User: The target is a bacterial GIY-YIG domain-containing protein.

Target sequence: MWSIYIIRCGDRSLYTGISNNVAKRFAVHQSGSSKAAKYTRTRHPLRLVFTAEIGTKSAASRMEYCVKQLPKRTKENLVAGTISLSDLGLIKT

Starting nanobody: QVQLVESGGGLVQAGGSLRLSCAASGRTSSILRVAWFRRAPGKEREFVAAIIMSDGSTYYTDSVKGRFTISRDHAKNTVSLQMNSLRPEDTAVYYCAAFLIGIRDTRSYASWGQGTRVTVSA

Modelled complex:
């Protein structure tokens, strides 16, 4: 099961990623190791603010691409729960 | 599972204040965000405010900005809604809801409270 997740960075920016184990992947980000994304290593503190189960790695990768292109205001609404991935037309039935 | 219980509702005069509480029990560490919704008589349930449990970010519907404050008490596993400068149009049943992580349900809110009634008299 692959999920999409969003991290709130220390500079208040939002980082989008995917993983089949979000808790473990977030721990890697928190560690600041070379296995963490370059973007998050310099933008501590990090907070996990959104997760959603997607399905296959391929489906999650397509979702990640789409979400990364969203305006920040739209990502904030996604984080707040005032808009869903379905509302954005990003989830198929 | 997460259980939510609202409290703090009541009758108050316009211009007054109330503080609602949402007490969470069960698997509270899986809560990603908590939101308050309200349902006025004859209307659909509407979003009021939300707080992201991990970073404390808050979100408000326009009609309550500057009057309502959502907050979390980490020690008590509670989320509160401080409602100031209350108006008759704020009269509704108020519900808290939790969005969870690590649960197969990926919908916006997986658990709802029973509601607490707020009445604001003119």
């Amino acid at each position: 099961m692959w999920s999409i997740y969003i991290i709130r960075c220390g500079d208040r920016s939002l980082y989008t990623g995917i993983s089949n184990n979000v808790a473990k992947r977030f721990a890697v980000h928190q560690s600041g190791s070379s296995k963490a994304a370059k973007y998050t290593r310099t933008r501590h503190p990090l907070r996990l603010v959104f997760t959603a189960e997607i399905g296959t790695k391929s489906a999650a990768s397509r979702m990640e691409y789409c979400v990364k292109q969203l305006p920040k205001r739209t990502k904030e609404n996604l984080v707040a729960g005032t808009i869903s991935l379905s509302d954005l037309g990003l989830i198929k039935t | 599972q997460v259980q939510l219980v609202e409290s703090g509702g009541g009758l108050v005069q316009a211009g007054g204040s109330l503080r609602l509480s949402c007490a969470a029990s069960g698997r509270t560490s899986s809560i990603l965000r908590v939101a308050w919704f309200r349902r006025a008589p004859g209307k659909e349930r509407e979003f009021v405010a939300a707080i992201i449990m991990s970073d404390g970010s808050t979100y408000y519907t326009d009609s309550v900005k500057g009057r309502f404050t959502i907050s979390r008490d980490h020690a008590k596993n509670t989320v509160s809604l401080q409602m100031n400068s209350l108006r008759p149009e704020d009269t509704a049943v108020y519900y808290c809801a939790a969005f969870l992580i690590g649960i197969r349900d990926t919908r916006s809110y997986a658990s709802w409270g029973q509601g607490t009634r707020v009445t604001v008299s003119a």

Reply: All structures and outcomes here are computed, not measured.

User: The first round makes binder replacements M53S and I101R, numbering sequentially along each chain. M53 has no steady target contact, and I101 grazes target T51. Is the pair an upgrade?

Reply: No, it's a large predicted downgrade, so the starting design remains the baseline. No reliable binding pose emerges. The sparse original contacts don't explain this, and neither replacement can be singled out.

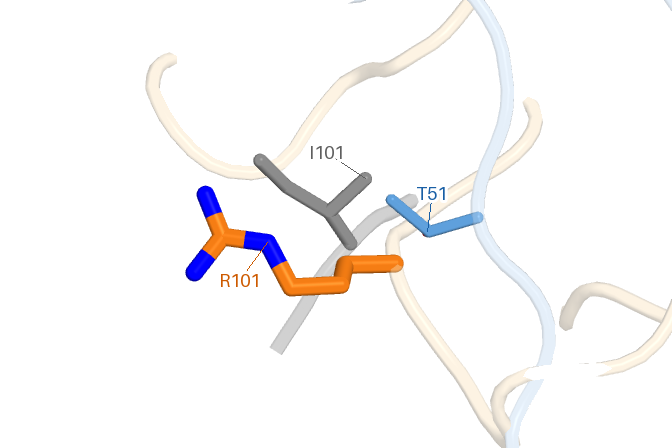
I101R overlaid on the earlier pose near target T51, with the old side chain gray, the new one orange and target residues blue. Each close-up shows one of several predicted models, with close polar atoms joined by dashes; the discussion ignores those that don't recur across predictions.

User: Binder F99 also grazes target T51. Is F99R expected to bind less well than the baseline?

Reply: No, much better binding is predicted, and this becomes the baseline. R99 hydrogen-bonds to the backbone of target T51, which phenylalanine's side chain cannot do and which probably explains the gain. Binder R33 also gains contact with target G81, while binder D55 stops packing against target R8.

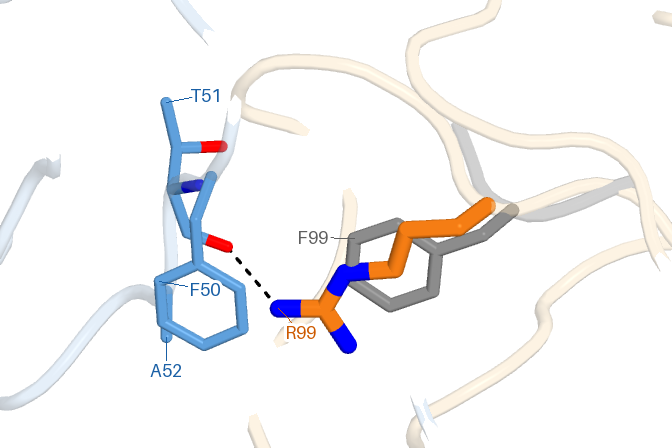
F99R beside target F50, T51 and A52.

User: Binder R33 hydrogen-bonds to the target backbone at V79 and A80 and rests against A80 and G81. Is R33L predicted to leave the target bound more firmly?

Reply: No, far less firmly in the prediction, so R33 stays. There is no dependable pose, plausibly because leucine's side chain cannot supply those hydrogen bonds.

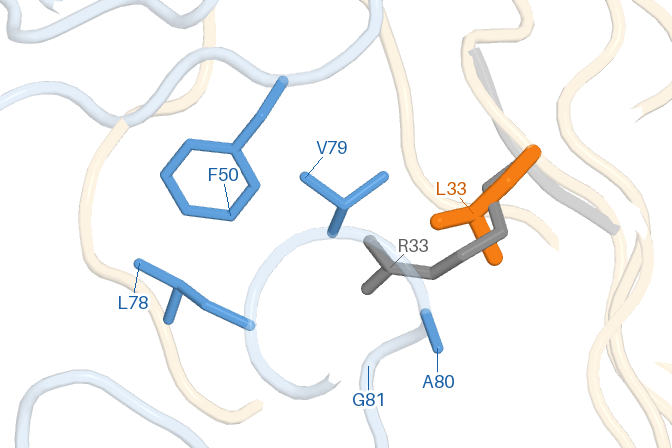
R33L overlaid on the earlier pose near target V79, A80 and G81.

User: Binder R104 brushes target E53. How does R104Y change binding?

Reply: It erodes predicted binding and is dropped. Y104 does lie against target E53, but a positive charge may suit that acidic neighbor better than a ring.

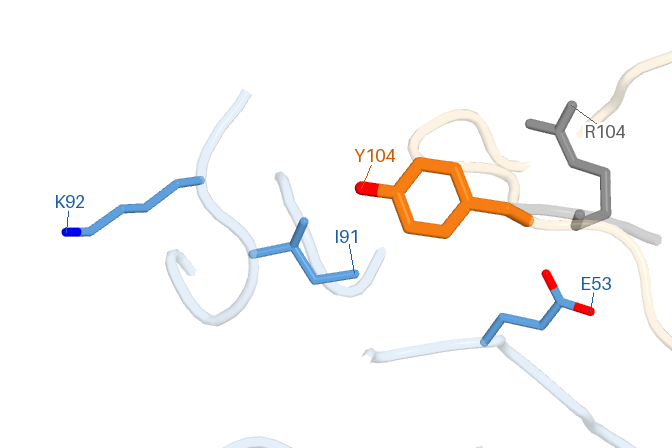
R104Y beside target E53, I91 and K92.

User: Binder Y59 hydrogen-bonds to target R8 and E76 and leans on A80. Does Y59G gain or lose predicted affinity?

Reply: It loses much of its predicted affinity, so Y59 stays. No convincing pose is found, presumably because glycine gives up both the ring and its hydrogen-bonding hydroxyl.

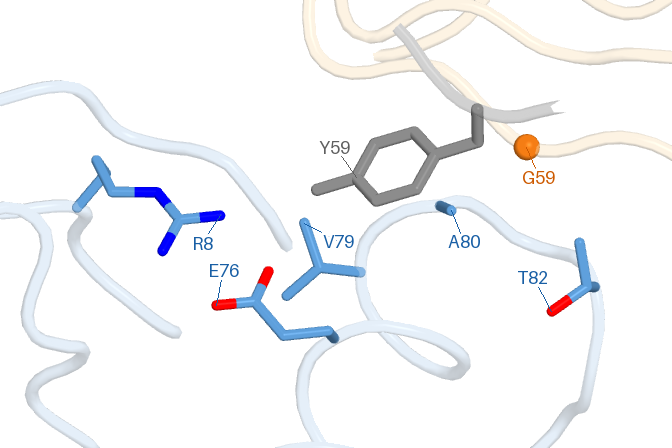
Y59G beside target R8, E76 and A80.

User: Binder L32 sits against target F50, and binder Y59 bonds to target R8 and E76. Briefly, what is the consequence of L32Y with Y59F?

Reply: A steep predicted decline, leaving the baseline unchanged. The pose is uncertain. Added bulk at 32, the missing hydroxyl at 59, or both could be responsible.

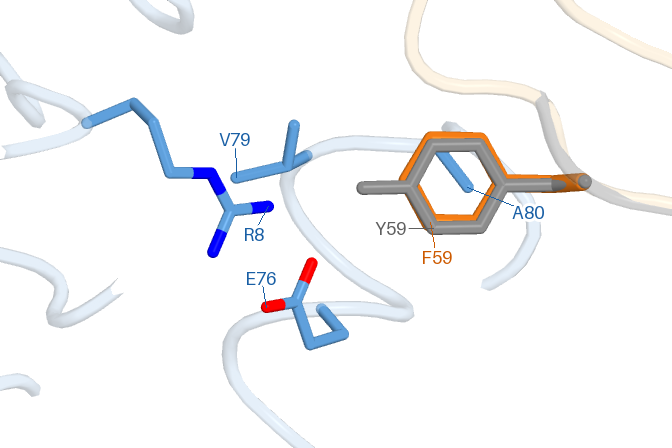
Y59F overlaid on the earlier pose near target R8, E76 and A80.

User: Binder R107 has no steady target contact, and S108 skims target S84. Is R107K with S108N an upgrade?

Reply: Yes, it's a predicted upgrade, and both join the baseline. Neither new residue holds a steady target contact, but binder D55 gains a salt bridge with target R12. The benefit may be indirect and can't be assigned to either replacement alone.

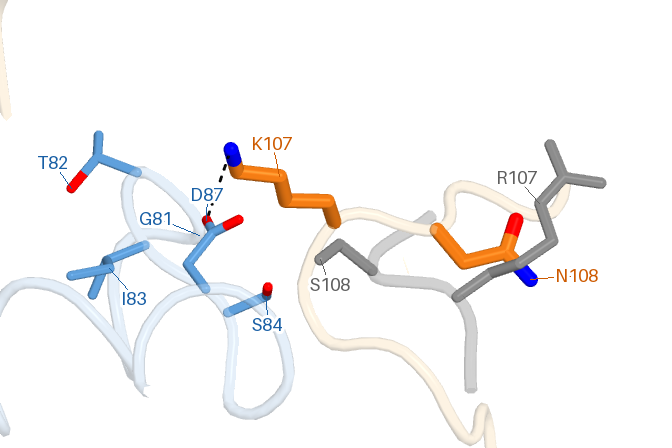
S108N and R107K near target G81, I83 and S84.

User: Binder S54 hydrogen-bonds to the backbone of target L48. Is S54L expected to bind less well than the baseline?

Reply: Yes, it is predicted to bind far less well, so S54 stays. The variant has no trustworthy pose. Leucine lacks the hydroxyl and may be too bulky so close to the target strand.

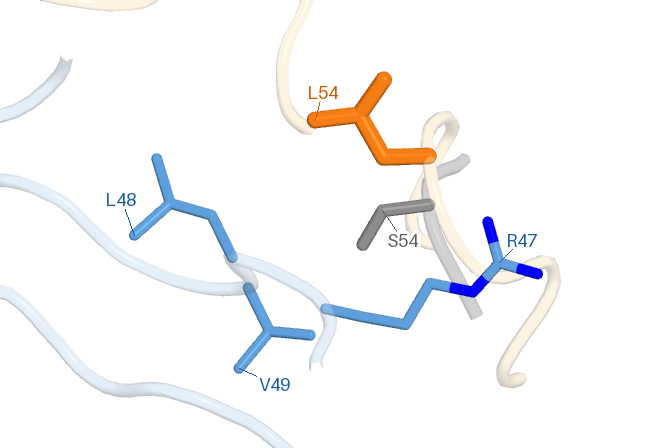
S54L beside target R47, L48 and V49.

User: Binder D105 only just reaches target S84. I'm curious whether D105Y is predicted to leave the target bound more firmly.

Reply: Yes, more firmly as modelled, making this the baseline. Y105 forms a backbone-to-backbone hydrogen bond with target E53 and nestles against target I54, L85 and I91. The ring likely suits this hydrophobic patch better than a charged aspartate. Binder R33 also adds a bond to the backbone of target L78, and binder D55 again packs against target R8.

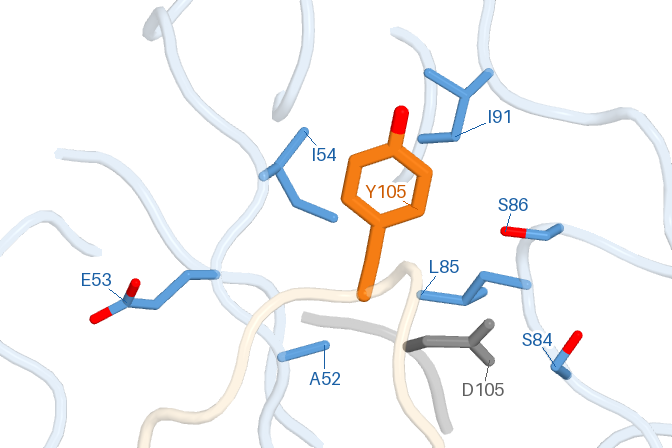
D105Y beside target E53, I54, L85 and I91.

User: Binder R99 now touches target F50 and bonds to T51, while binder Y105 covers that patch. How does R99F with Y105D change binding?

Reply: It sharply erodes predicted binding, so the baseline holds. F99 merely grazes target T51, and D105 has no steady contact. Hydrogen bonds from binder R33, G102 and I103 to target L78, T51 and E53, respectively, also vanish. Together, R99 and Y105 seem to hold the CDR3 loop along the target strand.

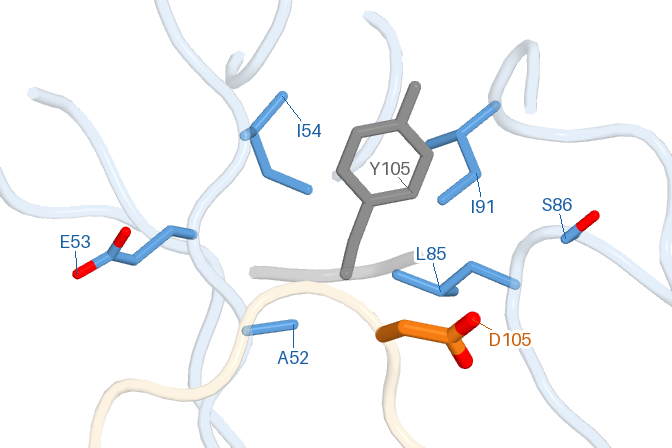
Y105D beside target E53, I54, L85 and I91.

User: Binder R104 now hydrogen-bonds to the backbone of target I54. Does R104K gain or lose predicted affinity?

Reply: Neither; predicted affinity is about conserved, and R104 stays. K104 only brushes target E53, and binder D55 loses its packing against target R8. Given the tyrosine result, positive charge may matter more here than the hydrogen bond.

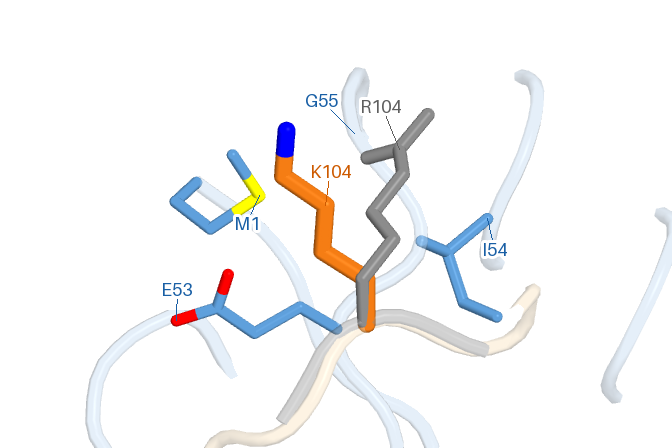
R104K beside target E53, I54 and G55.

User: Binder N108 now lightly touches target G81, I83 and S84. Briefly, what is the binding consequence of N108S?

Reply: Essentially none is predicted, and N108 stays. S108 makes no steady contact, which suggests that asparagine here contributes little to this baseline.

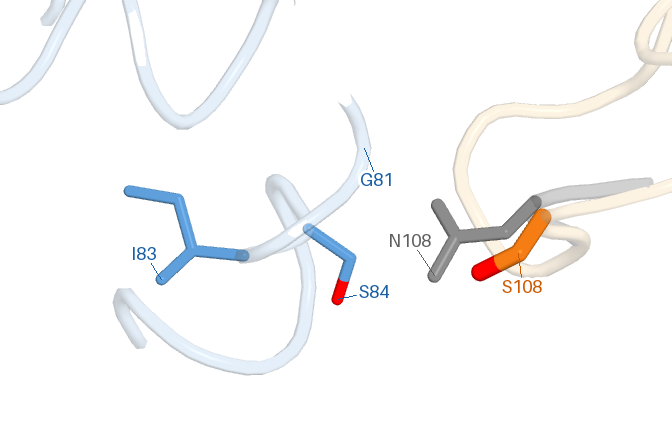
N108S near target G81, I83 and S84.

User: Binder L32 rests against target F50 and T51. Is L32Y alone an upgrade?

Reply: No, it's a large predicted downgrade, so L32 stays. Y32 meets target L48 instead, and binder G102 loses its bond to target T51, although binder N108 gains contact with target S84. The ring probably doesn't fit leucine's space. This could account for the earlier paired result, leaving the effect of Y59F unknown.

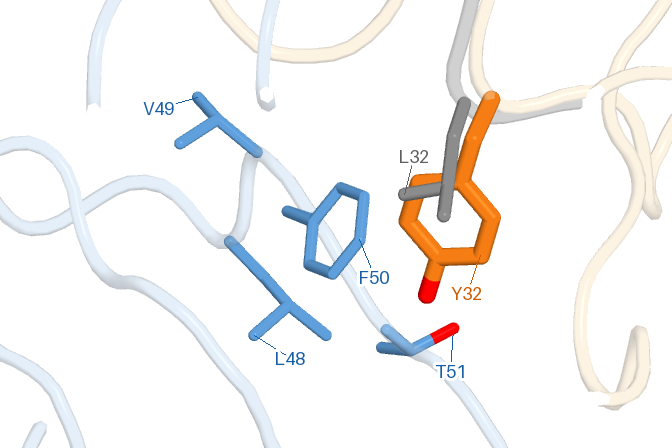
L32Y beside target L48, F50 and T51.

User: Binder Y59 bonds to target R8 and E76 and lies against E76 and A80. Is Y59I expected to bind less well than the baseline?

Reply: Yes, predicted binding is weaker, and Y59 stays. I59 keeps only the contact with target A80, and binder S57 loses its bond to target R12. Isoleucine seems to preserve some packing that glycine cannot, while lacking tyrosine's polar reach.

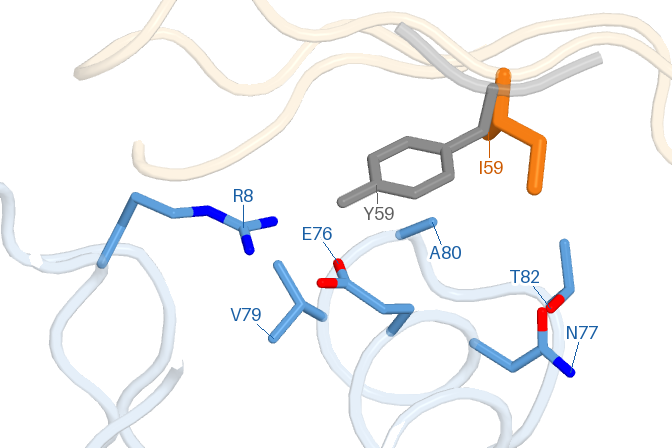
Y59I beside target R8, E76 and A80.

User: Binder R99 lies against target F50 and bonds to the T51 backbone. Is R99L predicted to leave the target bound more firmly?

Reply: No, less firmly in the prediction, so it is dropped. L99 only skims those residues. Binder G102 loses its bond to target T51, and binder D55 its packing against target R8 and V49, though binder N108 settles against target G81 and S84. Hydrophobic bulk apparently cannot substitute for arginine's hydrogen bond.

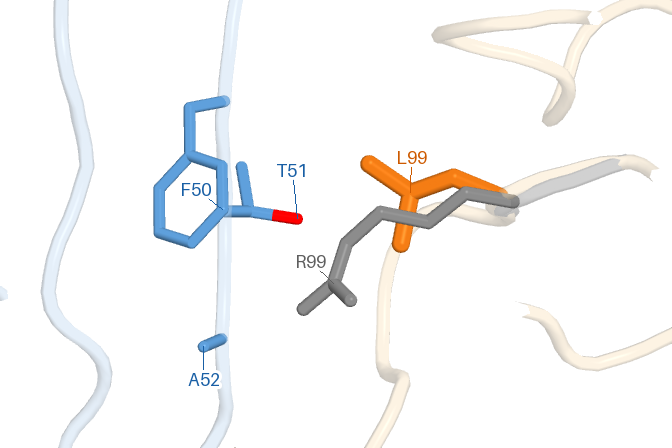
R99L beside target F50, T51 and A52.

User: Starting from those same contacts with target F50 and T51, how does R99A change binding?

Reply: It erodes predicted binding, and R99 stays. A99 has no steady contact. Binder R33 loses its bond to target L78, and binder D55 its packing against target R8, while binder N108 gains contact with target S84. Alanine is probably too short to reach the strand.

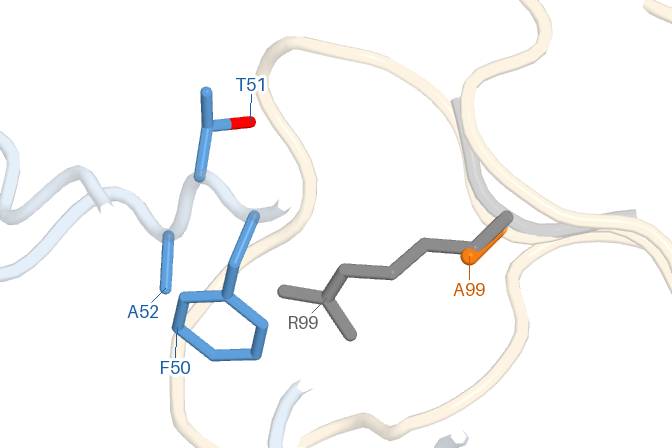
R99A beside target F50, T51 and A52.

User: Which design is best overall?

Reply: The baseline carrying F99R, D105Y, R107K and S108N. It has a confidently modelled interface and is predicted to bind far better than the starting nanobody.

Its sequence: QVQLVESGGGLVQAGGSLRLSCAASGRTSSILRVAWFRRAPGKEREFVAAIIMSDGSTYYTDSVKGRFTISRDHAKNTVSLQMNSLRPEDTAVYYCAARLIGIRYTKNYASWGQGTRVTVSA

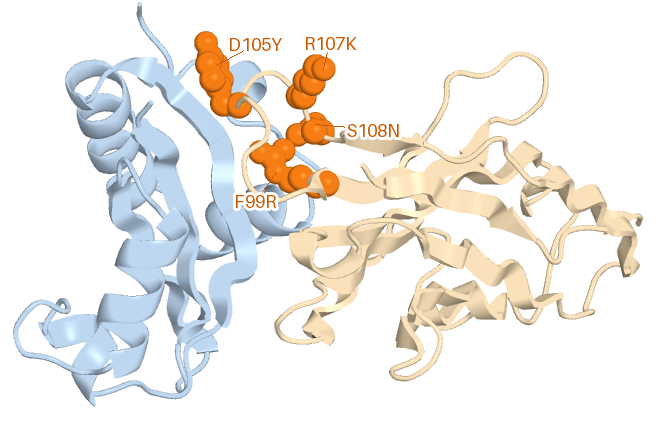
The final complex, with the target pale blue, the binder pale orange and side chains that differ from the start as orange spheres.

User: What does this target want from a binder?

Reply: The predictions favor hydrogen bonds to its exposed backbone, supported by well-fitted packing. On the binder, that means arginine at 33 for target L78 to A80, a small serine at 54 for target L48, and arginine at 99 for target T51. Binder residues 102 to 105 bond along the target strand from T51 to I54, with a positive side chain preferred at 104 and tyrosine at 105 covering target I54, L85 and I91.

They also favor leucine at binder 32 against target F50, and tyrosine at 59 to reach target R8 and E76. Binder D55 forms salt bridges with target R8 and R12, though no round tests it, while position 108 accepts serine or asparagine.

The predictions argue against a bulky ring at 32, tyrosine at 104, glycine or isoleucine at 59, and nonpolar side chains in place of the hydrogen-bond donors at 33, 54 and 99.